Tuning an antibody Fv against a bacterial chorismate mutase

The target was a bacterial chorismate mutase, an enzyme of aromatic amino acid biosynthesis. The site was a helical surface where exposed leucines and a tyrosine lay among charged side chains.

Target sequence: MSKKEIDKIRKGIDKIDLQLLYLFNRRAELVLEMAKTKVKIGEKLFDPKRERDVFVSITEKNPGPLSPDAIVRLYERIIDESRRLERTEVYDKEKE

Starting Fv: VH: EVQLVESGGGLVQPGKSLKLSCEASGFTSDFDIMHWVRQAPGRGLESVAYIGLTESLTKYADAVKGRFTVSRDNAKNLLFLQMNILKSEDTAMYYCAREAPLTYYWGQGTMVTVSS VL: DIQMTQSPSSLPASLGDRVTINCQASQDIGKFLNWYQQKPGKAPKLLIYYADYLQDGVPSRFSGSGSGRDSSFTISSLESEDIGSYYCQQTRDHLITFGPGTKLEIK

Co-folded model of the target and the binder:
């Protein structure tokens, strides 16, 4: 595999990383919208049934090559960061 | 095939109101960030409004703040721009633009002429 | 709002020339910058995204570079179909903003 071929593959990965970055932030915007709505109607932010449904869904739809366990670990991190964002942008700002 | 079609432009007197629409079709995503961008005759592109995936996040250019309101109906794939207290400097071609990860999709525009 | 400037505003050039257009942002935008071509009466067409990535279907004679506050756009060898106006666009903020444009003309 030539250096030019490696550079071409790297550029392809970079394009995918830009798409992932966009989608992570698009997902985060909806998460914040949901959190603001839940605060307004008095519902709690943590929804363990919803989290389980997400894990079942992504595992069922996963075509690979990432394993089901790898996909679950990635989504655990995404959900953890979403909770951190909700706390910072919704919960903490409501106390002001 | 994806398509954005603006409508609602026309000739209107200063101080009056006009509501623009943009209909999206053929997109696989139900939610995308949308923009209104205008271009006065013989002039450059000027962003007018930003709307996030819902109506909870909007931004406006200083020239239109307090006069224009962007809104959306995601169930119908519609984007709107309510333009109040129109001025001659609002005369322009108005485009809707749909943001995607690596590109922007544009409509062909609808012309608004504000003249007495 | 992030303000964008662009130079030159008008660019007469001959076929085959190397053409360069510069763009400057009022603050650091990293590589969150696009370049558009616009023909009279048409919607803008995206040529370059993320400062230096060529959009699919765009000829390789077009290129972009830069990061931070300064970016440039280059046509390596001007062709007659390249006549039109060119705009830089920052995509760092929610409210996108454009440079004032460069009108590219055959001299």
């Amino acid at each position: 595999m030539s250096k030019k071929e490696i550079d071409k593959i790297r550029k392809g990965i970079d394009k995918i990383d830009l798409q992932l970055l966009y989608l992570f932030n698009r997902r985060a915007e909806l998460v914040l919208e949901m959190a603001k709505t839940k605060v307004k109607i008095g519902e709690k932010l943590f929804d363990p049934k919803r989290e389980r449904d997400v894990f079942v869904s992504i595992t069922e739809k996963n075509p690979g090559p990432l394993s089901p366990d790898a996909i679950v670990r990635l989504y655990e991190r995404i959900i953890d960061e979403s909770r951190r964002l909700e706390r910072t942008e919704v919960y903490d700002k409501e106390k002001e | 095939e994806v398509q954005l079609v603006e409508s609602g432009g026309g000739l209107v007197q200063p101080g009056k109101s006009l509501k623009l629409s943009c209909e999206a079709s053929g997109f696989t995503s139900d939610f995308d960030i949308m923009h209104w961008v205008r271009q006065a005759p013989g002039r450059g592109l000027e962003s007018v409004a930003y709307i996030g995936l819902t109506e909870s996040l909007t931004k406006y250019a200083d020239a239109v703040k307090g006069r224009f309101t962007v809104s959306r109906d995601n169930a119908k794939n519609l984007l709107f721009l309510q333009m109040n207290i129109l001025k001659s400097e609002d005369t322009a071609m108005y485009y809707c633009a749909r943001e995607a990860p690596l590109t922007y999709y544009w409509g062909q525009g609808t012309m608004v002429t504000v003249s007495s | 709002d992030i303000q964008m400037t662009q130079s030159p505003s008008s660019l007469p050039a001959s076929l085959g020339d190397r053409v360069t257009i510069n763009c400057q942002a009022s603050q650091d935008i990293g590589k969150f910058l696009n370049w558009y071509q616009q023909k009279p009466g048409k919607a803008p067409k995206l040529l370059i995204y993320y400062a230096d990535y060529l959009q699919d279907g765009v000829p390789s004679r077009f290129s972009g570079s830069g990061s931070g506050r300064d970016s440039s756009f280059t046509i390596s060898s001007l062709e007659s179909e390249d006549i039109g106006s060119y705009y830089c666009q920052q995509t760092r903020d929610h409210l996108i903003t454009f440079g004032p444009g460069t009108k590219l003309e055959i001299k």

H: and L: mark the binder's heavy and light chains, each numbered sequentially, and unprefixed residues belong to the target. All structures, and every call on whether binding rose, fell or held, were computed rather than measured.

Initially, CDR-H3 sat on Leu18, Gln19 and Tyr22. To one side, CDR-H1 met Arg26 and CDR-H2 reached as far as Glu33; to the other, CDR-L2 covered Asp14, Lys15 and Leu18. Each variant was made from the best design so far, called the baseline.

1. L:Tyr49Gln replaced a framework tyrosine that grazed Lys15. The variant was predicted to bind worse and was dropped. It gave no reliable bound structure, but the ring may have offered support beside CDR-L2 that a flexible amide could not.

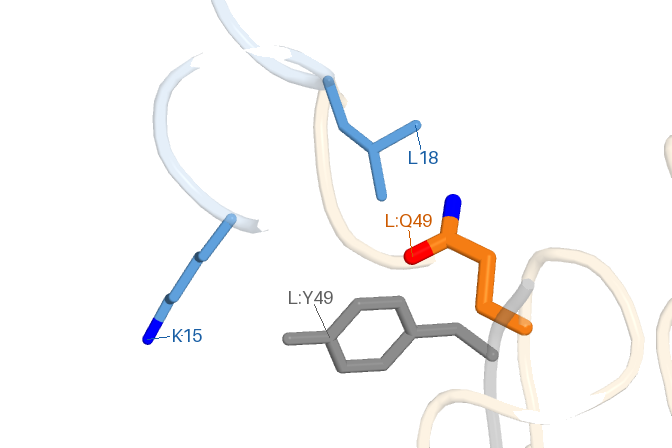
L:Tyr49Gln near Lys15 and Leu18, with the old side chain gray, the new one orange and target residues blue. Here and below, any dashes link polar atoms that lie close in one sampled model; the discussion ignores those that don't recur across predictions.

2. L:Tyr49His put a smaller ring at the same glancing contact with Lys15. The binder bearing it underperformed the baseline in the predictions. Its placement was uncertain too, and the result suggested that tyrosine's reach or hydroxyl mattered beyond aromaticity alone.

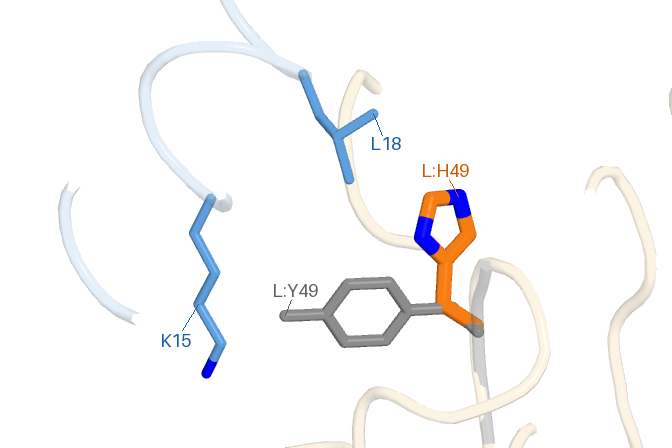
L:Tyr49His beside Lys15 and Leu18.

3. L:Tyr50His changed the CDR-L2 tyrosine resting on Leu18. Against the target, it was predicted to perform on par with the baseline and was not adopted. Histidine still leaned on Leu18, although L:Tyr53 lost its hydrogen bond to Asp14. A smaller ring apparently covered the leucine adequately.

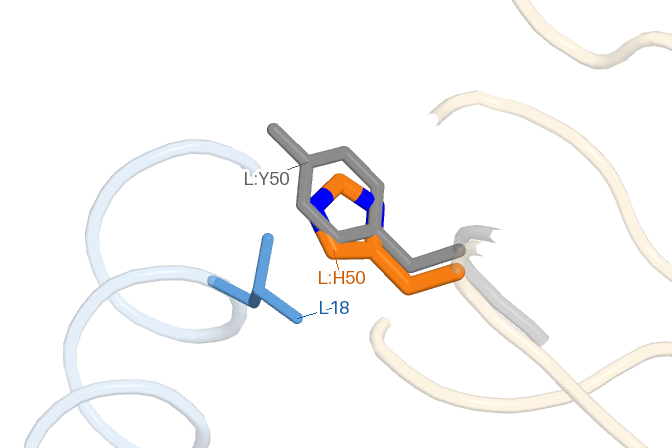
L:Tyr50His with Leu18.

4. H:Gly52Arg/H:Ser56Glu/H:Ala100Pro/L:Tyr50Asp altered three loops. In CDR-H2, the glycine had skimmed Glu29 and the serine had hydrogen-bonded to Glu33; the CDR-H3 alanine had brushed Tyr22, and the tyrosine had covered Leu18. For predicted binding, this was a step backward. No dependable complex emerged. Carboxylates near Glu33 and Leu18 were plausible liabilities, but the effects could not be separated.

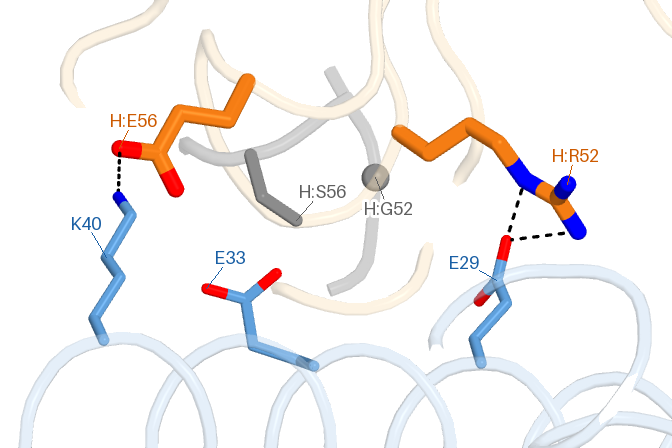
H:Gly52Arg and H:Ser56Glu with Glu29, Glu33 and Lys40.

5. L:Tyr50Asp, now alone, removed the ring lying against Leu18. It left the computed hold on the target looser than the baseline's, with no clear binding arrangement. Since histidine had been tolerated, the likely problem was a short, charged side chain facing a hydrophobic one.

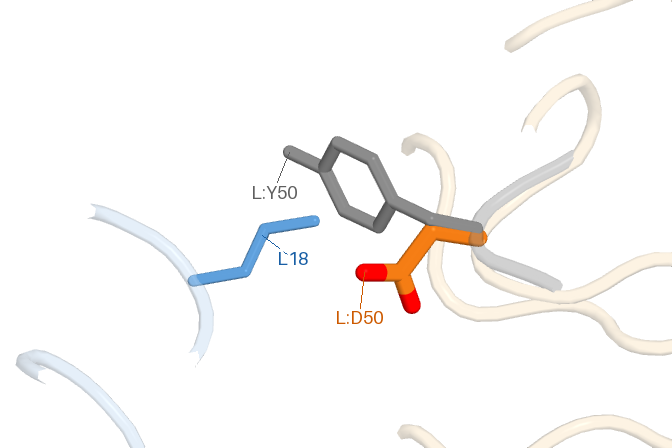
L:Tyr50Asp beside Leu18, laid onto the earlier design's pose.

6. H:Leu102Lys put a charge where a CDR-H3 leucine nestled against Leu18 and Gln19. The predicted call was reduced binding. New contacts could not be assigned, but burying an ammonium group against a leucine would probably cost hydration for little return.

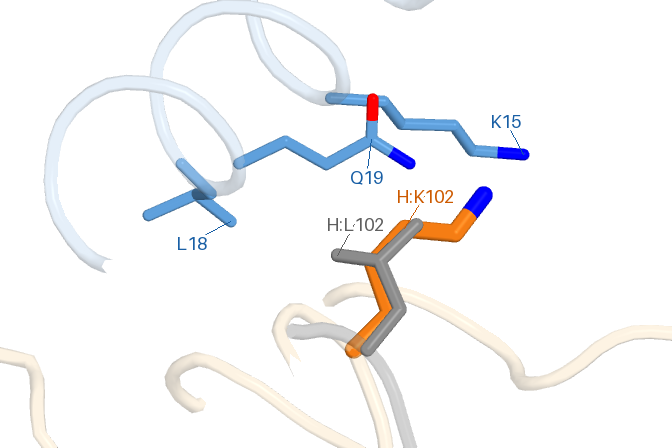
H:Leu102Lys with Lys15, Leu18 and Gln19.

7. H:Pro101Arg replaced the CDR-H3 proline seated on Gln19 and Tyr22. This variant was expected to bind worse and was discarded. Its bound position stayed unresolved. Proline restricts the backbone and presents a compact nonpolar surface, both of which arginine presumably sacrificed.

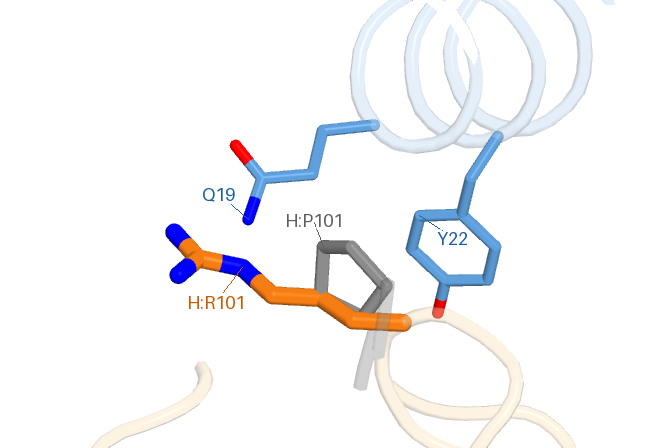
H:Pro101Arg next to Gln19 and Tyr22.

8. H:Glu99Phe changed a CDR-H3 residue that lay against Tyr22 and hydrogen-bonded to it through the backbone. The resulting binder fell short of the baseline in predicted binding. There was no trustworthy structure to inspect, though a rigid ring may have crowded Tyr22 or distorted the loop.

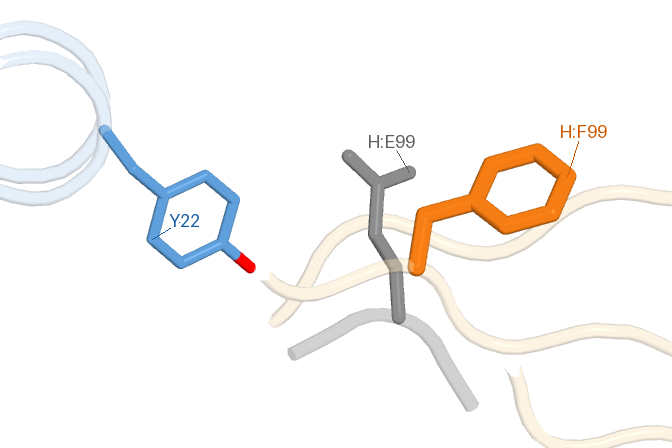
H:Glu99Phe beside Tyr22.

9. H:Thr54His enlarged a CDR-H2 residue that rested on Glu33. The variant performed better in the predictions and became the baseline. Histidine itself only brushed Glu33, but H:Leu57 now met that residue, H:Glu99 gained a hydrogen bond to Tyr22, and L:Tyr53 settled on Leu18. Meanwhile, H:Leu53 lost its packing against Arg26, Glu29 and Leu30. The benefit seemed to come from a broader reseating of the Fv.

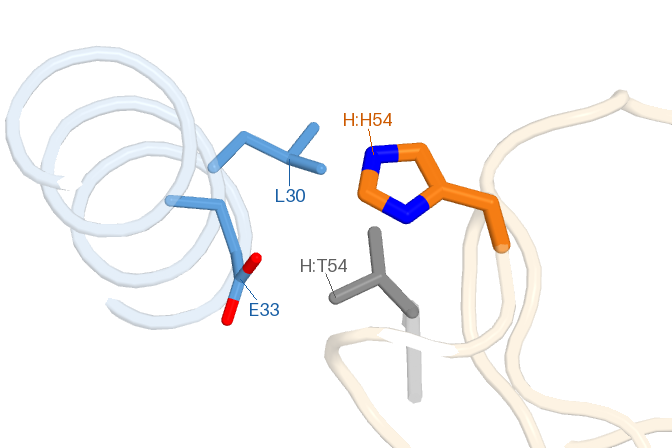
H:Thr54His with Leu30 and Glu33.

10. L:Tyr53Trp widened the CDR-L2 ring now touching Leu18. In terms of modelled binding, it was a large step backward from the baseline. No credible complex was obtained, so the cause stayed open; perhaps the indole did not fit this seating of the Fv.

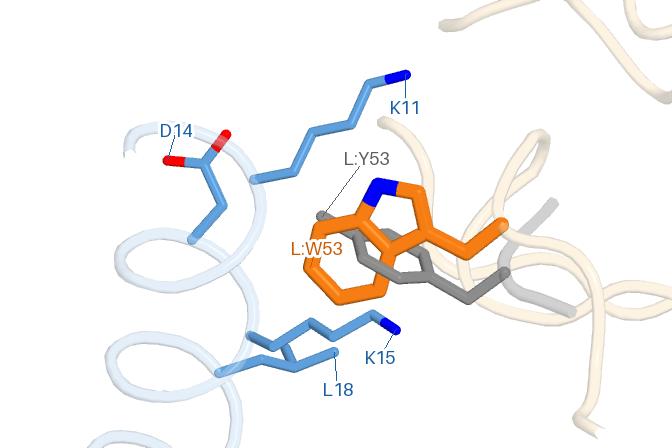
L:Tyr53Trp among Lys11, Asp14, Lys15 and Leu18.

11. H:Leu53Phe/H:Ser56Met/L:Tyr53Trp/L:His94Arg combined that tryptophan with changes in CDR-H2 and CDR-L3. H:Leu53 had grazed Leu30, H:Ser56 had hydrogen-bonded to Glu33, L:Tyr53 had rested on Leu18, and L:His94 had both touched and hydrogen-bonded to Glu29. The set left the predicted hold tighter, and all four substitutions were carried forward. H:Phe53 made a backbone hydrogen bond to Glu33, which H:His54 now also packed against and hydrogen-bonded. H:Met56 lay along Lys36 and Lys40, L:Trp53 spread over Asp14, Lys15 and Leu18, and L:Arg94 formed a salt bridge with Glu29, while the bridge from L:Asp56 to Lys15 was lost. No single substitution could be credited, but the tryptophan's effect evidently depended on its company.

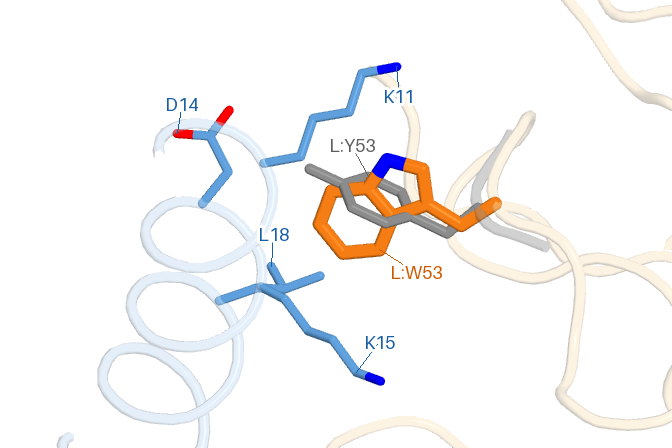
L:Tyr53Trp in the combined variant, with Lys11, Asp14, Lys15 and Leu18.

12. H:Phe31Glu/H:Asp32Trp/H:Ile33Arg/L:Trp53Val rewrote part of CDR-H1 and shrank the side chain covering Asp14, Lys15 and Leu18. H:Phe31 had touched Leu30 and made a backbone hydrogen bond to Arg26, H:Ile33 had leaned on Arg26, and H:Asp32 had no consistent partner by then. The predicted call was sharply reduced binding, without an interpretable complex. Lost hydrophobic cover and an arginine facing Arg26 could both have contributed.

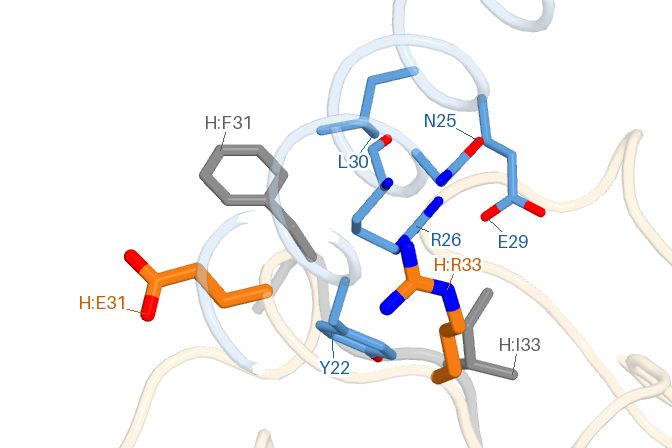
H:Ile33Arg and H:Phe31Glu near Tyr22, Arg26, Glu29 and Leu30, laid onto the earlier design's pose.

13. L:Asp93Lys reversed the charge of a CDR-L3 residue that had no persistent contact with the target. This one was a keeper, predicted to bind better than the baseline. The lysine found no lasting partner either, so the contacts did not explain the gain. Longer-range electrostatics or an effect on loop shape were possibilities.

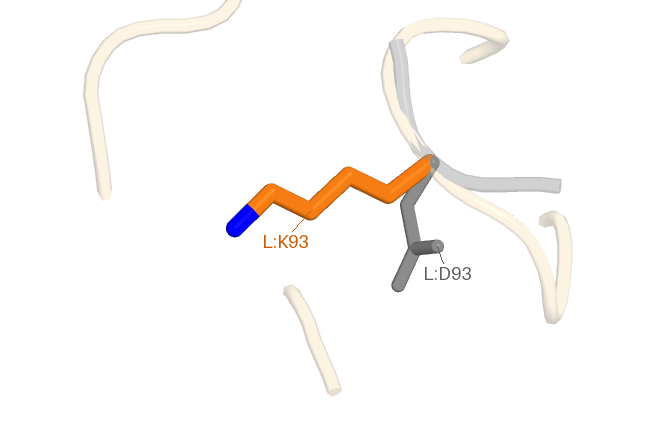
L:Asp93Lys, with no target residue close enough to be drawn.

14. H:Met56Ser restored the original serine where methionine now touched Glu33, Lys36 and Lys40. The binder bearing it performed like the baseline in the calculations, and methionine stayed. Serine recovered its hydrogen bond to Glu33, which apparently made up for the lost nonpolar contact.

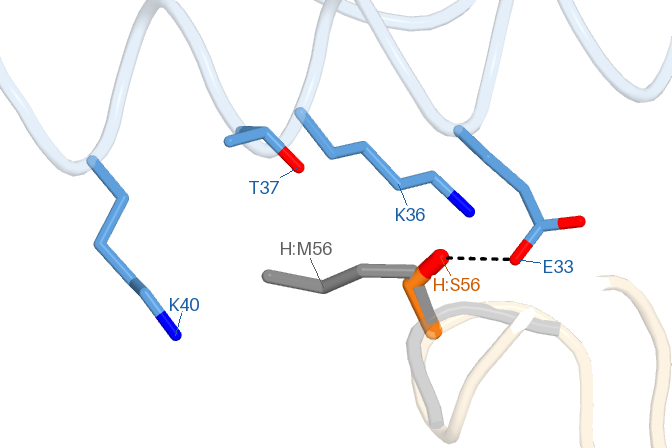
H:Met56Ser with Glu33, Lys36, Thr37 and Lys40.

15. H:Gly52Tyr added a large ring to a CDR-H2 position just within reach of Glu33. Against the target, it was predicted to perform far worse than the baseline. The Fv could not be placed with confidence. Probably there was too little room, or the loop needed glycine's backbone freedom.

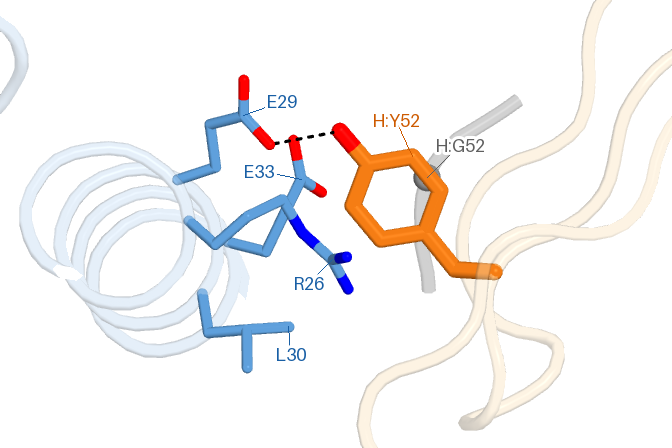
H:Gly52Tyr near Arg26, Glu29, Leu30 and Glu33.

16. H:Pro101Phe put an aromatic residue at the CDR-H3 contact with Gln19 and Tyr22. For computed binding, it was a step down from the baseline. Phenylalanine kept those partners and added Leu18, but H:Leu102 came away from Lys15 and Gln19, and L:Trp53 from Asp14. Extra bulk seemed to displace its neighbours, consistent with the arginine result here.

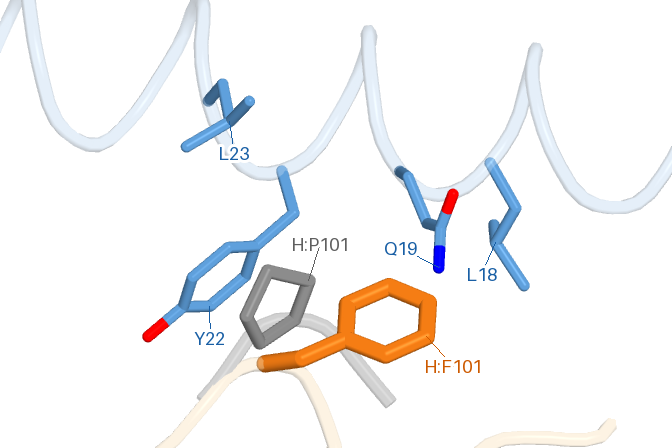
H:Pro101Phe with Leu18, Gln19, Tyr22 and Leu23.

17. H:His54Ser trimmed a CDR-H2 residue that pressed on Glu33, hydrogen-bonded to it through backbone and side chain, and also bonded to Thr37. The substitution tightened the predicted hold and was kept. Serine retained the hydrogen bonding to Glu33 but gave up the packing and the Thr37 bond. Histidine had earlier beaten the small threonine, so serine's advantage may have depended on the remodelled loop, where a hydroxyl could reach the carboxylate with less crowding.

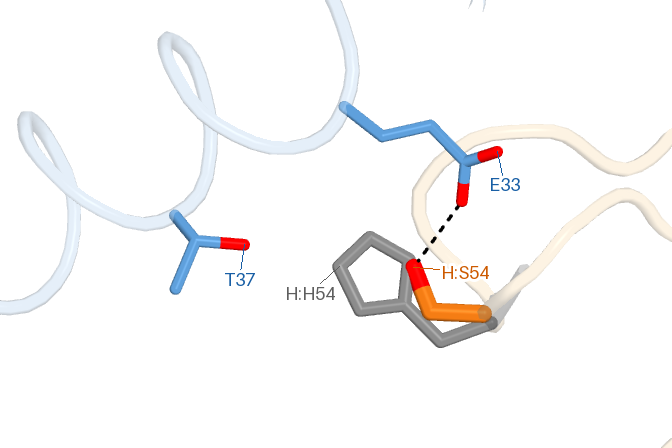
H:His54Ser beside Glu33 and Thr37.

The best design overall carried H:Leu53Phe/H:Thr54Ser/H:Ser56Met/L:Tyr53Trp/L:Asp93Lys/L:His94Arg. It was predicted to bind far better than the starting Fv, and its interface was modelled with confidence.

Final Fv: VH: EVQLVESGGGLVQPGKSLKLSCEASGFTSDFDIMHWVRQAPGRGLESVAYIGFSEMLTKYADAVKGRFTVSRDNAKNLLFLQMNILKSEDTAMYYCAREAPLTYYWGQGTMVTVSS VL: DIQMTQSPSSLPASLGDRVTINCQASQDIGKFLNWYQQKPGKAPKLLIYYADWLQDGVPSRFSGSGSGRDSSFTISSLESEDIGSYYCQQTRKRLITFGPGTKLEIK

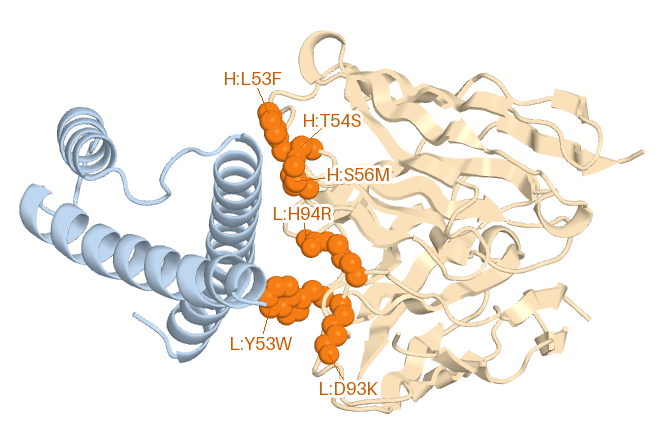
The whole final complex, with the target pale blue, the binder pale orange and side chains that differ from the start as orange spheres.

At the centre of this site, the predictions favored a close fit over Leu18, Gln19 and Tyr22: compact H:Pro101, nonpolar H:Leu102, and H:Glu99 hydrogen-bonded to Tyr22. Around Leu18 they favored rings, supplied by L:Phe32, tyrosine or histidine at L:50, and L:Trp53, although that tryptophan succeeded only alongside its companion substitutions. Tyrosine was preferred at L:49, where it ended up hydrogen-bonded to Lys15.

Farther along the helix, the favored design kept H:Phe31 and H:Ile33 against Leu30 and Arg26, paired L:Arg94 with Glu29, and laid H:Leu57 across Glu29 and Glu33. Glu33 took hydrogen bonds from H:Ser54 and the backbone of H:Phe53. Either methionine or serine served at H:56, and lysine was preferred to aspartate at L:93 despite making no steady contact. The predictions argued against placing charges next to Leu18, and against adding bulk at H:Gly52, H:Glu99 or H:Pro101.